The target was a bacterial MOSC domain-containing protein.

Target sequence: MSTAILNKIYIYPEKDAPCKELEVCEALAESGLTGDRRRSRRRSVTLLSSEVWADTIAGLGIDLSPVTRRANLLVSGVDLQAAVGRRLQVGEVVLKVWGETEPCQKMDDKFQGLQQALAPEMRGGVCAEVEQQGRFRVGDEILLVEPA

Starting minibinder: MKINFTIDNPELLNEEDYEKIVKAAIKIAREKGWEAKYFEKQGIEVLSDESDDDSLTAIIKTPSGKILRVEIETNPNDDSDNHYYVDIFEVKQ

Predicted complex (target, then binder):
């Protein structure tokens, strides 16, 4: 049984901007990650499983960085599909997971077949709302928690 | 041009309100304009517009008289130019 851990924090100050990697981040309720571009409340934070990404890429026979997916949080040891409708605590922050971040056509621009490879089982990740604000950092444990 | 929409909480809308909101969203997507004026073109009253360069956030009053917050954006991971998400929220008074 592996411990659920936050591996990386990425923000994107503008649409299509290169990622900016952070060690420590602040999340604001009803908003998102400080420094990240404005997004809808329900989709203000996106998460990607490192194991699921690695398995997907290995199945395609390629080596492609998870940064290609442009998610905010790279996590391990947590089943993101099973987290839909539930809450994840990371540091001081509580995220409510709303649903799949559907992989779309630009994934195929990166590698033909990637969109289809990410489609099953929410392999492309999930989106969430910041329900409780605060600070969090790379290395924090990720906990499934009950609604406050 | 193919434009795909995912609409969350459509149950907050009656048929007329839904159709008019969808028509506005189609115009926003086709014109690539993040402006609440497209709701007004459908007979929807705009109470506030907090939209920016790549998303729309507005408080609207629908033809049926409901006051709603509407958020429209493209794919949150910048993964599509033709897939739009429309989120509907009740506004507490």
């Amino acid at each position: 049984m592996s411990t659920a851990i936050l591996n990386k924090i990425y923000i994107y100050p503008e649409k299509d901007a290169p990622c900016k990697e952070l060690e420590v981040c602040e999340a604001l309720a009803e908003s998102g990650l400080t420094g990240d571009r404005r997004r809808s409340r329900r989709r203000s934070v996106t998460l990607l499983s490192s194991e699921v990404w690695a398995d997907t890429i290995a199945g395609l026979g390629i080596d492609l960085s998870p940064v290609t997916r442009r998610a905010n949080l790279l996590v391990s040891g947590v089943d993101l599909q099973a987290a839909v409708g539930r809450r994840l605590q990371v540091g001081e922050v509580v995220l409510k997971v709303w649903g799949e971040t559907e992989p779309c056509q630009k994934m195929d621009d990166k590698f033909q077949g990637l969109q289809q490879a990410l489609a099953p089982e929410m392999r492309g990740g999930v989106c969430a709302e910041v329900e409780q604000q605060g600070r969090f950092r790379v290395g924090d444990e990720i906990l499934l928690v009950e609604p406050a | 041009m193919k434009i795909n929409f995912t609409i969350d909480n459509p149950e907050l809308l009656n048929e007329e309100d839904y159709e008019k909101i969808v028509k506005a969203a189609i115009k926003i997507a086709r014109e690539k304009g993040w402006e609440a004026k497209y709701f007004e073109k459908q007979g929807i009253e705009v109470l506030s517009d907090e939209s920016d360069d790549d998303s729309l956030t507005a408080i609207i009053k629908t033809p049926s008289g409901k006051i709603l917050r509407v958020e429209i954006e493209t794919n949150p991971n910048d993964d599509s130019d033709n897939h739009y998400y429309v989120d509907i929220f009740e506004v507490k008074q």

All structures and binding outcomes here were computed, not measured.

Trial 1 made two edits in the binder's fourth strand, p.Glu71Tyr and p.Glu73Ile. Glu71 had grazed target Ser40 and Arg41, while Glu73 hydrogen-bonded to Ser40 and lay against Arg43. The predicted verdict was a large loss against the template, the best design so far and here the starting one. No reliable binding pose emerged. Added bulk or lost hydrogen bonds could have been responsible.

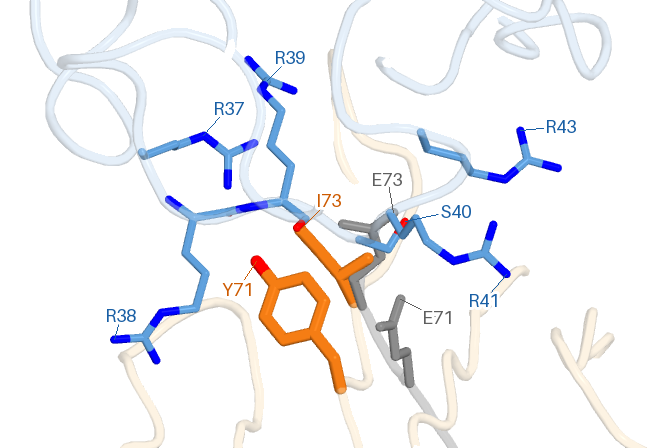
The p.Glu71Tyr and p.Glu73Ile edits near target Ser40, Arg41 and Arg43, with old side chains gray, new ones orange and target residues blue. Only one of the repeated predictions is pictured each time, with dashes for its possible hydrogen bonds; some don't hold up in repeat predictions, and the text doesn't count them.

Trial 2, p.Asn77Trp, replaced a loop residue that hydrogen-bonded to target Thr46, Arg69 and Arg70. After this edit, the binder was predicted to bind far more loosely, and it could not be placed with confidence. An indole probably could not fit where the small amide had made its polar contacts.

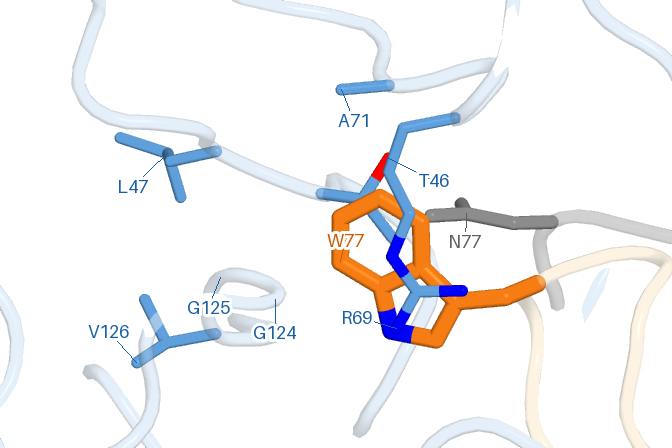
The p.Asn77Trp edit near target Thr46, Arg69 and Ala71.

Trial 3 combined the strand edits p.Glu50Ile, p.Glu73Ser and p.Tyr84Val. Glu50 had formed a salt bridge with target Arg38, Glu73 held Ser40, and Tyr84 had no stable partner on the target. Predicted affinity declined steeply from the template, and the pose was uncertain. Losing the salt bridge was one plausible cause, though no edit was isolated.

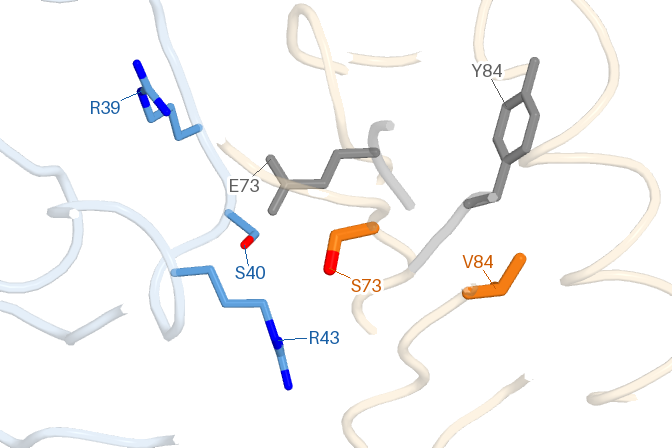
The p.Glu73Ser and p.Tyr84Val edits, with target Arg39, Ser40 and Arg43.

Trial 4, p.Phe89Asp, removed a fifth-strand ring that rested on target Arg42. In the modelled complex, the variant bound about as favorably as the template, which was retained. Asp89 formed salt bridges with target Arg41 and Arg42, and the backbone of binder Ile88 hydrogen-bonded to Arg42. Charge pairing apparently made up for the lost packing.

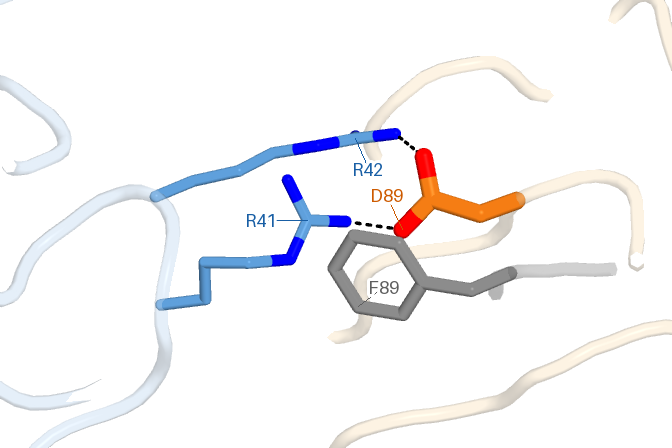
The p.Phe89Asp edit beside target Arg41 and Arg42.

Trial 5 paired p.Glu50Tyr, at the salt bridge to target Arg38, with p.Ile88Gln, at a strand position without lasting target contact. The computed verdict was a loss, with no dependable pose. Suspicion again fell on the missing carboxylate, although the glutamine might have disturbed the binder's sheet.

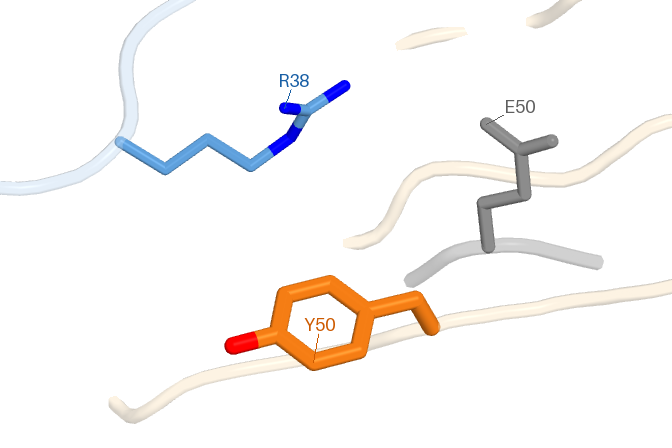
The p.Glu50Tyr edit beside target Arg38.

Trial 6, p.Pro76Glu, changed a loop proline that sat against target Arg43 and Thr46 and hydrogen-bonded through its backbone to Arg39. Afterward, the binder was expected to bind much more weakly, and its placement was unresolved. Despite the nearby arginines, the ring's shape and rigidity probably mattered more than an added negative charge.

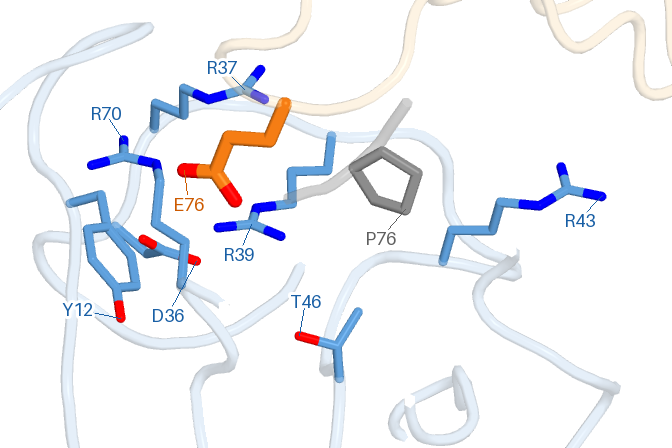
The p.Pro76Glu variant laid onto the earlier pose, near target Arg39, Arg43 and Thr46.

Trial 7 introduced p.Asp54Met, p.Glu73Leu and p.Tyr85Arg. Loop residue Asp54 had paired with target Arg37 and touched Lys15, Glu73 bonded to Ser40, and Tyr85 leaned on Arg43. Computed affinity fell far below the template's, leaving no trustworthy pose. Removing two acids and adding an arginine likely suited this basic surface poorly.

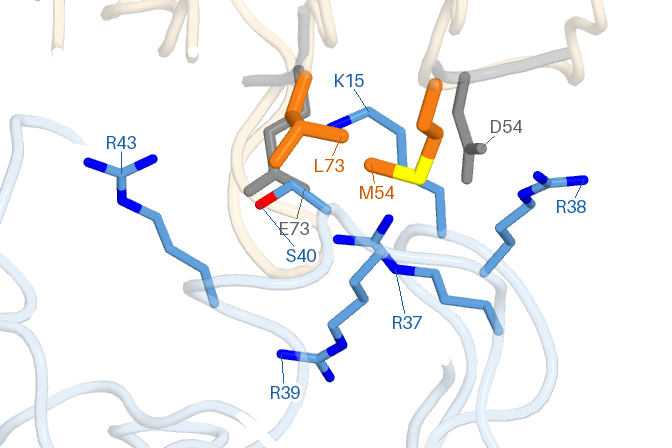
The p.Asp54Met and p.Glu73Leu edits laid onto the earlier pose, near target Lys15, Arg37 and Ser40.

Trial 8, p.Asp52Glu, lengthened a second-strand acid lying against target Arg38. The modelled variant bound about as well as the template and was not kept. Glu52 still lay against Arg38, and binder Tyr85 gained a hydrogen bond to the backbone of target Glu102. The site seemed indifferent to an extra methylene.

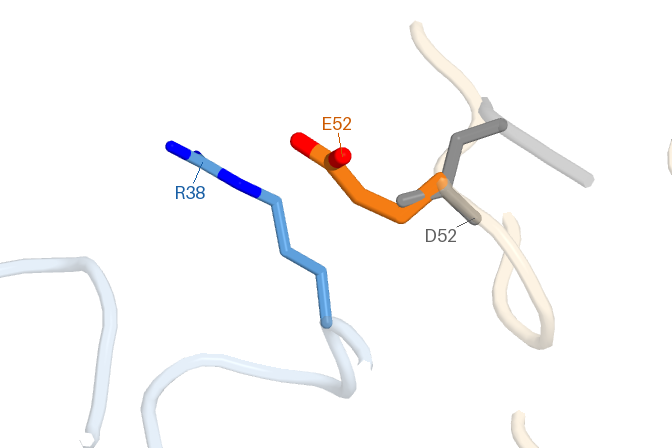
The p.Asp52Glu edit beside target Arg38, with the old binder laid onto the new pose.

Trial 9 made p.Asp54Leu, p.Glu71Asp and p.Glu73Thr, changing the binder's salt bridge to target Arg37, its glancing contact with Ser40 and Arg41, and its hydrogen bonds to Ser40. The predicted verdict was neutral, so the template stood. Leu54 packed against target Lys15 and Arg37, Asp71 skimmed Arg41, and Thr73 touched Ser40. The acids at binder positions 54 and 73 thus appeared dispensable in this combination.

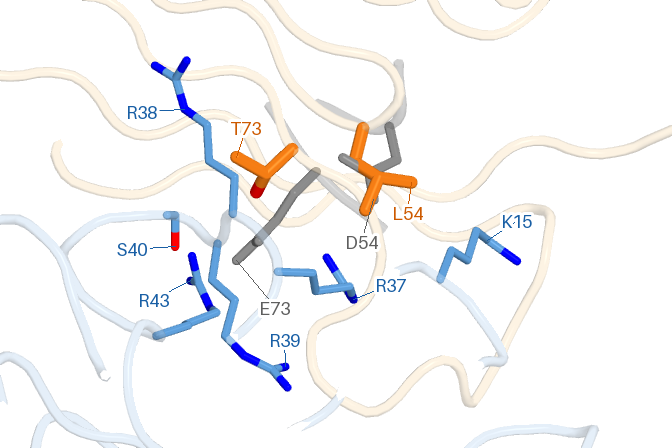
The p.Asp54Leu and p.Glu73Thr edits near target Lys15, Arg37 and Ser40.

Trial 10 joined p.Asp8Met and p.Arg69His. Loop residue Asp8 had formed salt bridges with target Arg42 and Arg43, while the binder's own Arg69 had no regular target contact. After these edits, the binder was predicted to bind much as before, and neither was kept. The pose changed, with Met8 just reaching target Arg42 and His69 meeting Arg38, which perhaps offset the lost bridges.

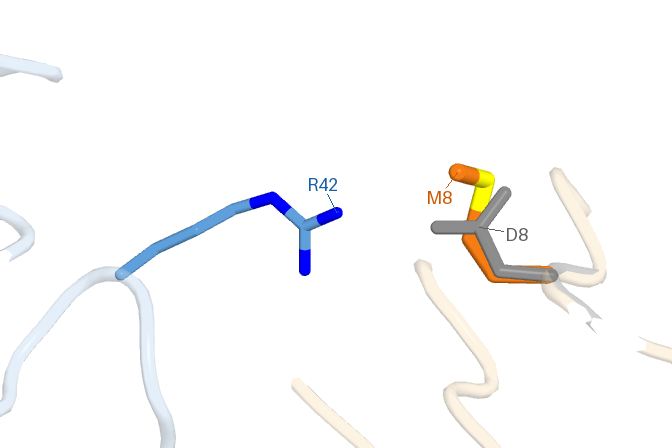
The p.Asp8Met edit near target Arg42, with the old binder laid onto the new pose.

Trial 11 comprised p.Asn9Pro, p.Thr57Ile and p.Ser80Asp. Asn9 had brushed target Arg42, Thr57 made no consistent contact, and loop residue Ser80 touched target Cys104 and hydrogen-bonded to Gln105. Predicted affinity showed no real departure from the template, which stayed. Of the new residues only Asp80 engaged the target, at Cys104. Binder Lys2 gained a salt bridge to target Glu102 while binder His83 and Phe89 lost packing, possibly an even trade.

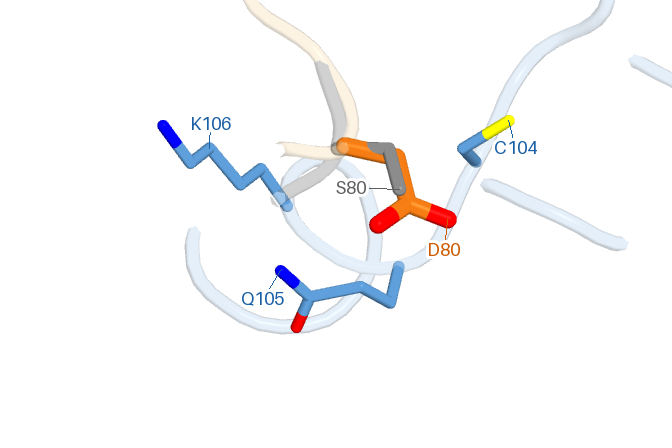
The p.Ser80Asp edit near target Cys104, Gln105 and Lys106.

Trial 12 applied p.Glu50Asn, p.Ser80Ile and p.Tyr85Arg to residues that had contacted target Arg38, Cys104 and Gln105, and Arg43, respectively. In the models, the variant bound less favorably than the template and found no convincing pose. Both removing Glu50 and introducing Arg85 had featured in earlier losses, suggesting a cost to making the binder more positive here.

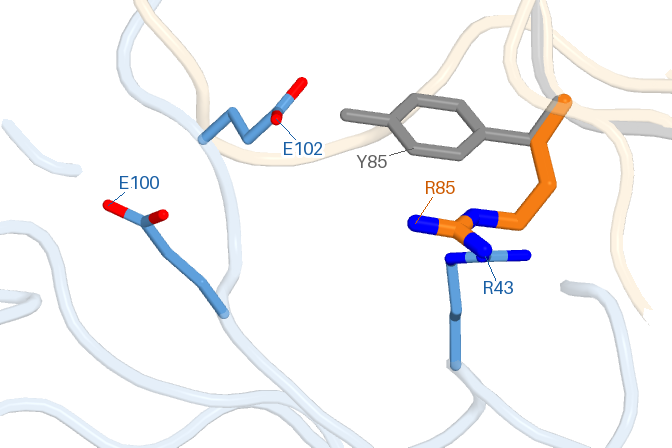
The p.Tyr85Arg edit laid onto the earlier pose, near target Arg43, Glu100 and Glu102.

Trial 13, p.Ser55Val, altered a third-strand residue that had no sustained contact with the target. The predicted verdict was a gain, and this variant became the template. Val55 packed against target Arg38, Arg39 and Ser40, while binder Thr6 engaged target Arg42 and binder Lys2 paired with target Glu102. Valine favors strands, and its methyl groups probably supplied packing that serine could not.

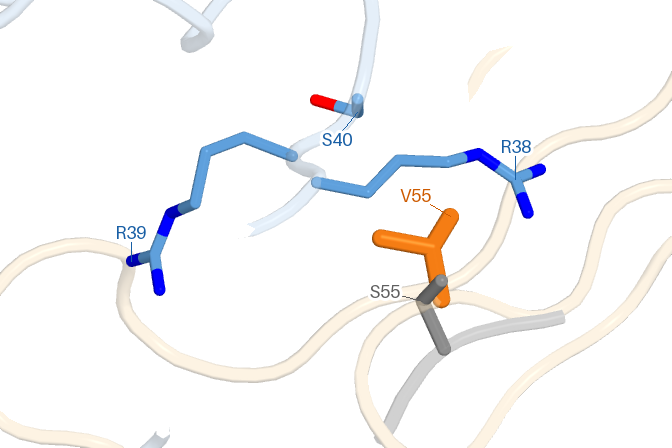
The p.Ser55Val edit beside target Arg38, Arg39 and Ser40.

Trial 14 added p.Ile44Leu, p.Thr57Ile and p.Glu73Ser. In the new template, loop residue Ile44 had no steady partner, Thr57 hydrogen-bonded to target Arg38, and Glu73 bonded to target Ser40 and paired with Arg43. After these edits, the binder was predicted to bind more tightly, and all three were carried forward. Ile57 packed against Arg38, Ser73 kept a hydrogen bond to Ser40, and Leu44 remained unengaged. Binder His83 also gained a hydrogen bond to target Glu102. Ile57 and Ser73 had each appeared before without a gain, so Val55 or the different accompanying edits may have mattered.

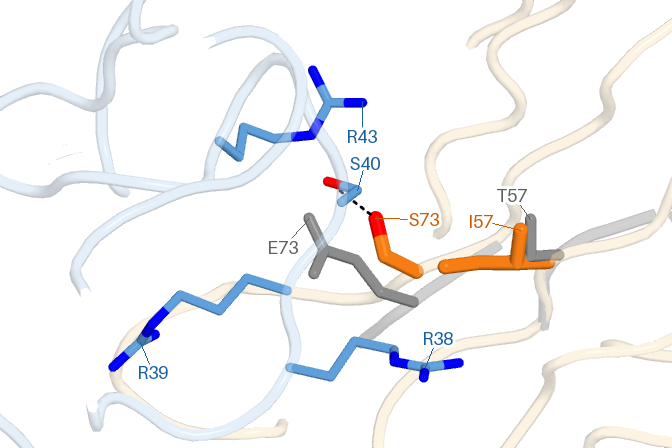
The p.Thr57Ile and p.Glu73Ser edits near target Arg38, Ser40 and Arg43.

Trial 15, p.Phe89Trp, enlarged the ring that now lay on target Arg41 and Arg42. Computed affinity was about level with the template's, and phenylalanine stayed. Trp89 touched the same arginines, so the larger ring apparently had little to add.

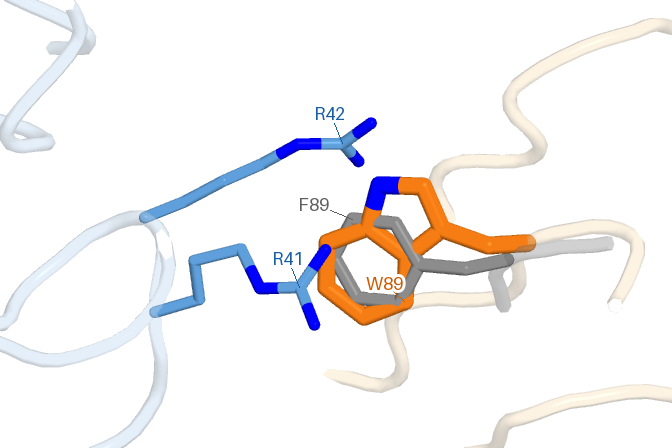
The p.Phe89Trp edit beside target Arg41 and Arg42.

Trial 16, p.Glu71Phe, replaced an acid that now hydrogen-bonded to the backbone of target Arg41. In the modelled complex, the variant bound less favorably than the template. Phe71 packed against Ser40 and Arg41 without that bond, and binder Val55 and Ser73 lost their respective packing and hydrogen bond with target Ser40. The ring probably crowded this loop, as tyrosine may have in trial 1.

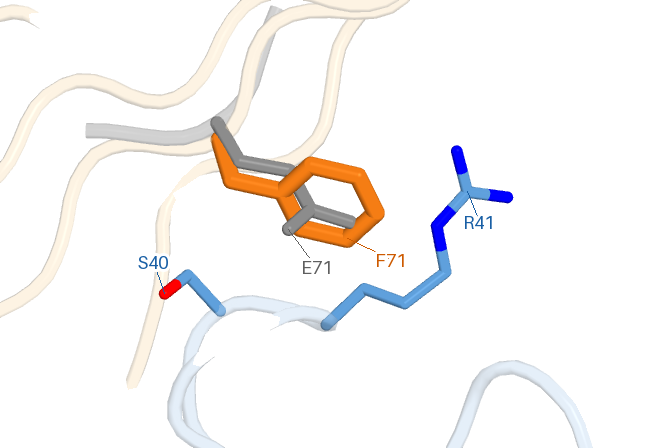
The p.Glu71Phe edit beside target Ser40 and Arg41.

Trial 17 combined p.Glu71Asp, at that same hydrogen bond to target Arg41, with p.Ser80Asp, where serine had rested on target Cys104. The predicted verdict was a gain, and both edits were kept. Asp71 preserved the bond and packed against Ser40, whereas Asp80 only grazed Cys104. Binder Glu50 exchanged a backbone hydrogen bond to target Arg38 for a salt bridge. The shorter acid at position 71 may have fitted better, but neither edit was tested alone, and each had appeared in a neutral combination.

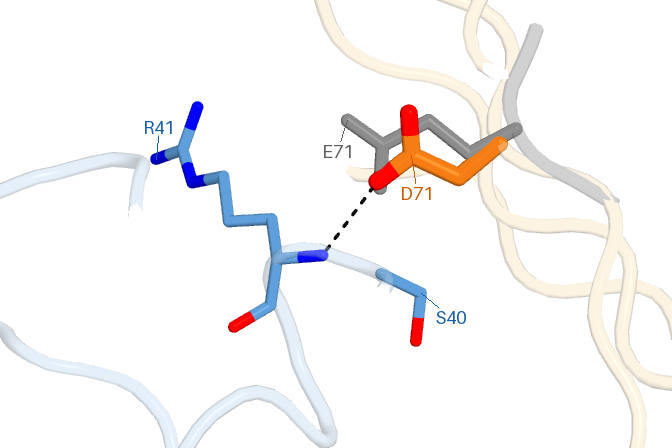
The p.Glu71Asp edit beside target Ser40 and Arg41.

That variant was the best overall, with a confidently modelled interface and predicted binding far better than the starting design's. It carried p.Ile44Leu, p.Ser55Val, p.Thr57Ile, p.Glu71Asp, p.Glu73Ser and p.Ser80Asp.

Final sequence: MKINFTIDNPELLNEEDYEKIVKAAIKIAREKGWEAKYFEKQGLEVLSDESDDDVLIAIIKTPSGKILRVDISTNPNDDDDNHYYVDIFEVKQ

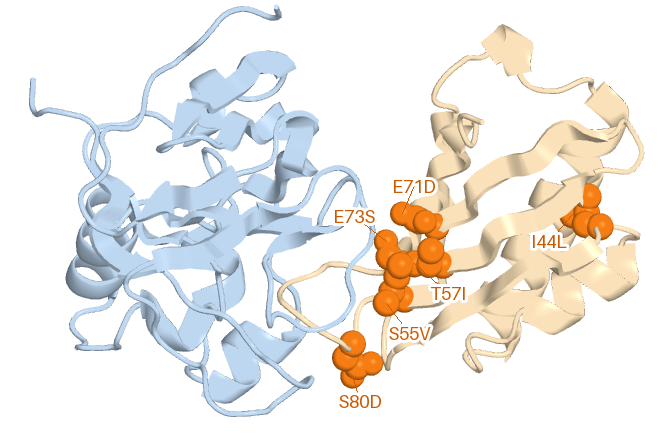
The whole final complex, with the target pale blue, the binder pale orange and side chains that differ from the start as orange spheres.

Taken together, the predictions favored an acidic binder face fitted closely to the target's basic loop from Arg37 to Arg43. Binder Asp8, Glu50, Asp54 and Asp87 supplied salt bridges there, although Asp8 and Asp54 were replaceable in combinations. Around target Ser40, the preference was for compact binder side chains: valine at 55, the only edit to give a gain alone, with aspartate at 71 and serine at 73 for hydrogen bonds. Binder Pro76 and Asn77 appeared to anchor their loop against target Thr46, while neighboring Asp78 paired with target Arg69 and Asp79 with target Lys15 and Lys106. Binder position 89 accepted either an aromatic ring or an acid. The predictions argued against aromatic bulk at 71 or 77 and glutamate in place of Pro76 and, less certainly because those edits came in groups, against removing Glu50 or replacing Tyr85 with arginine.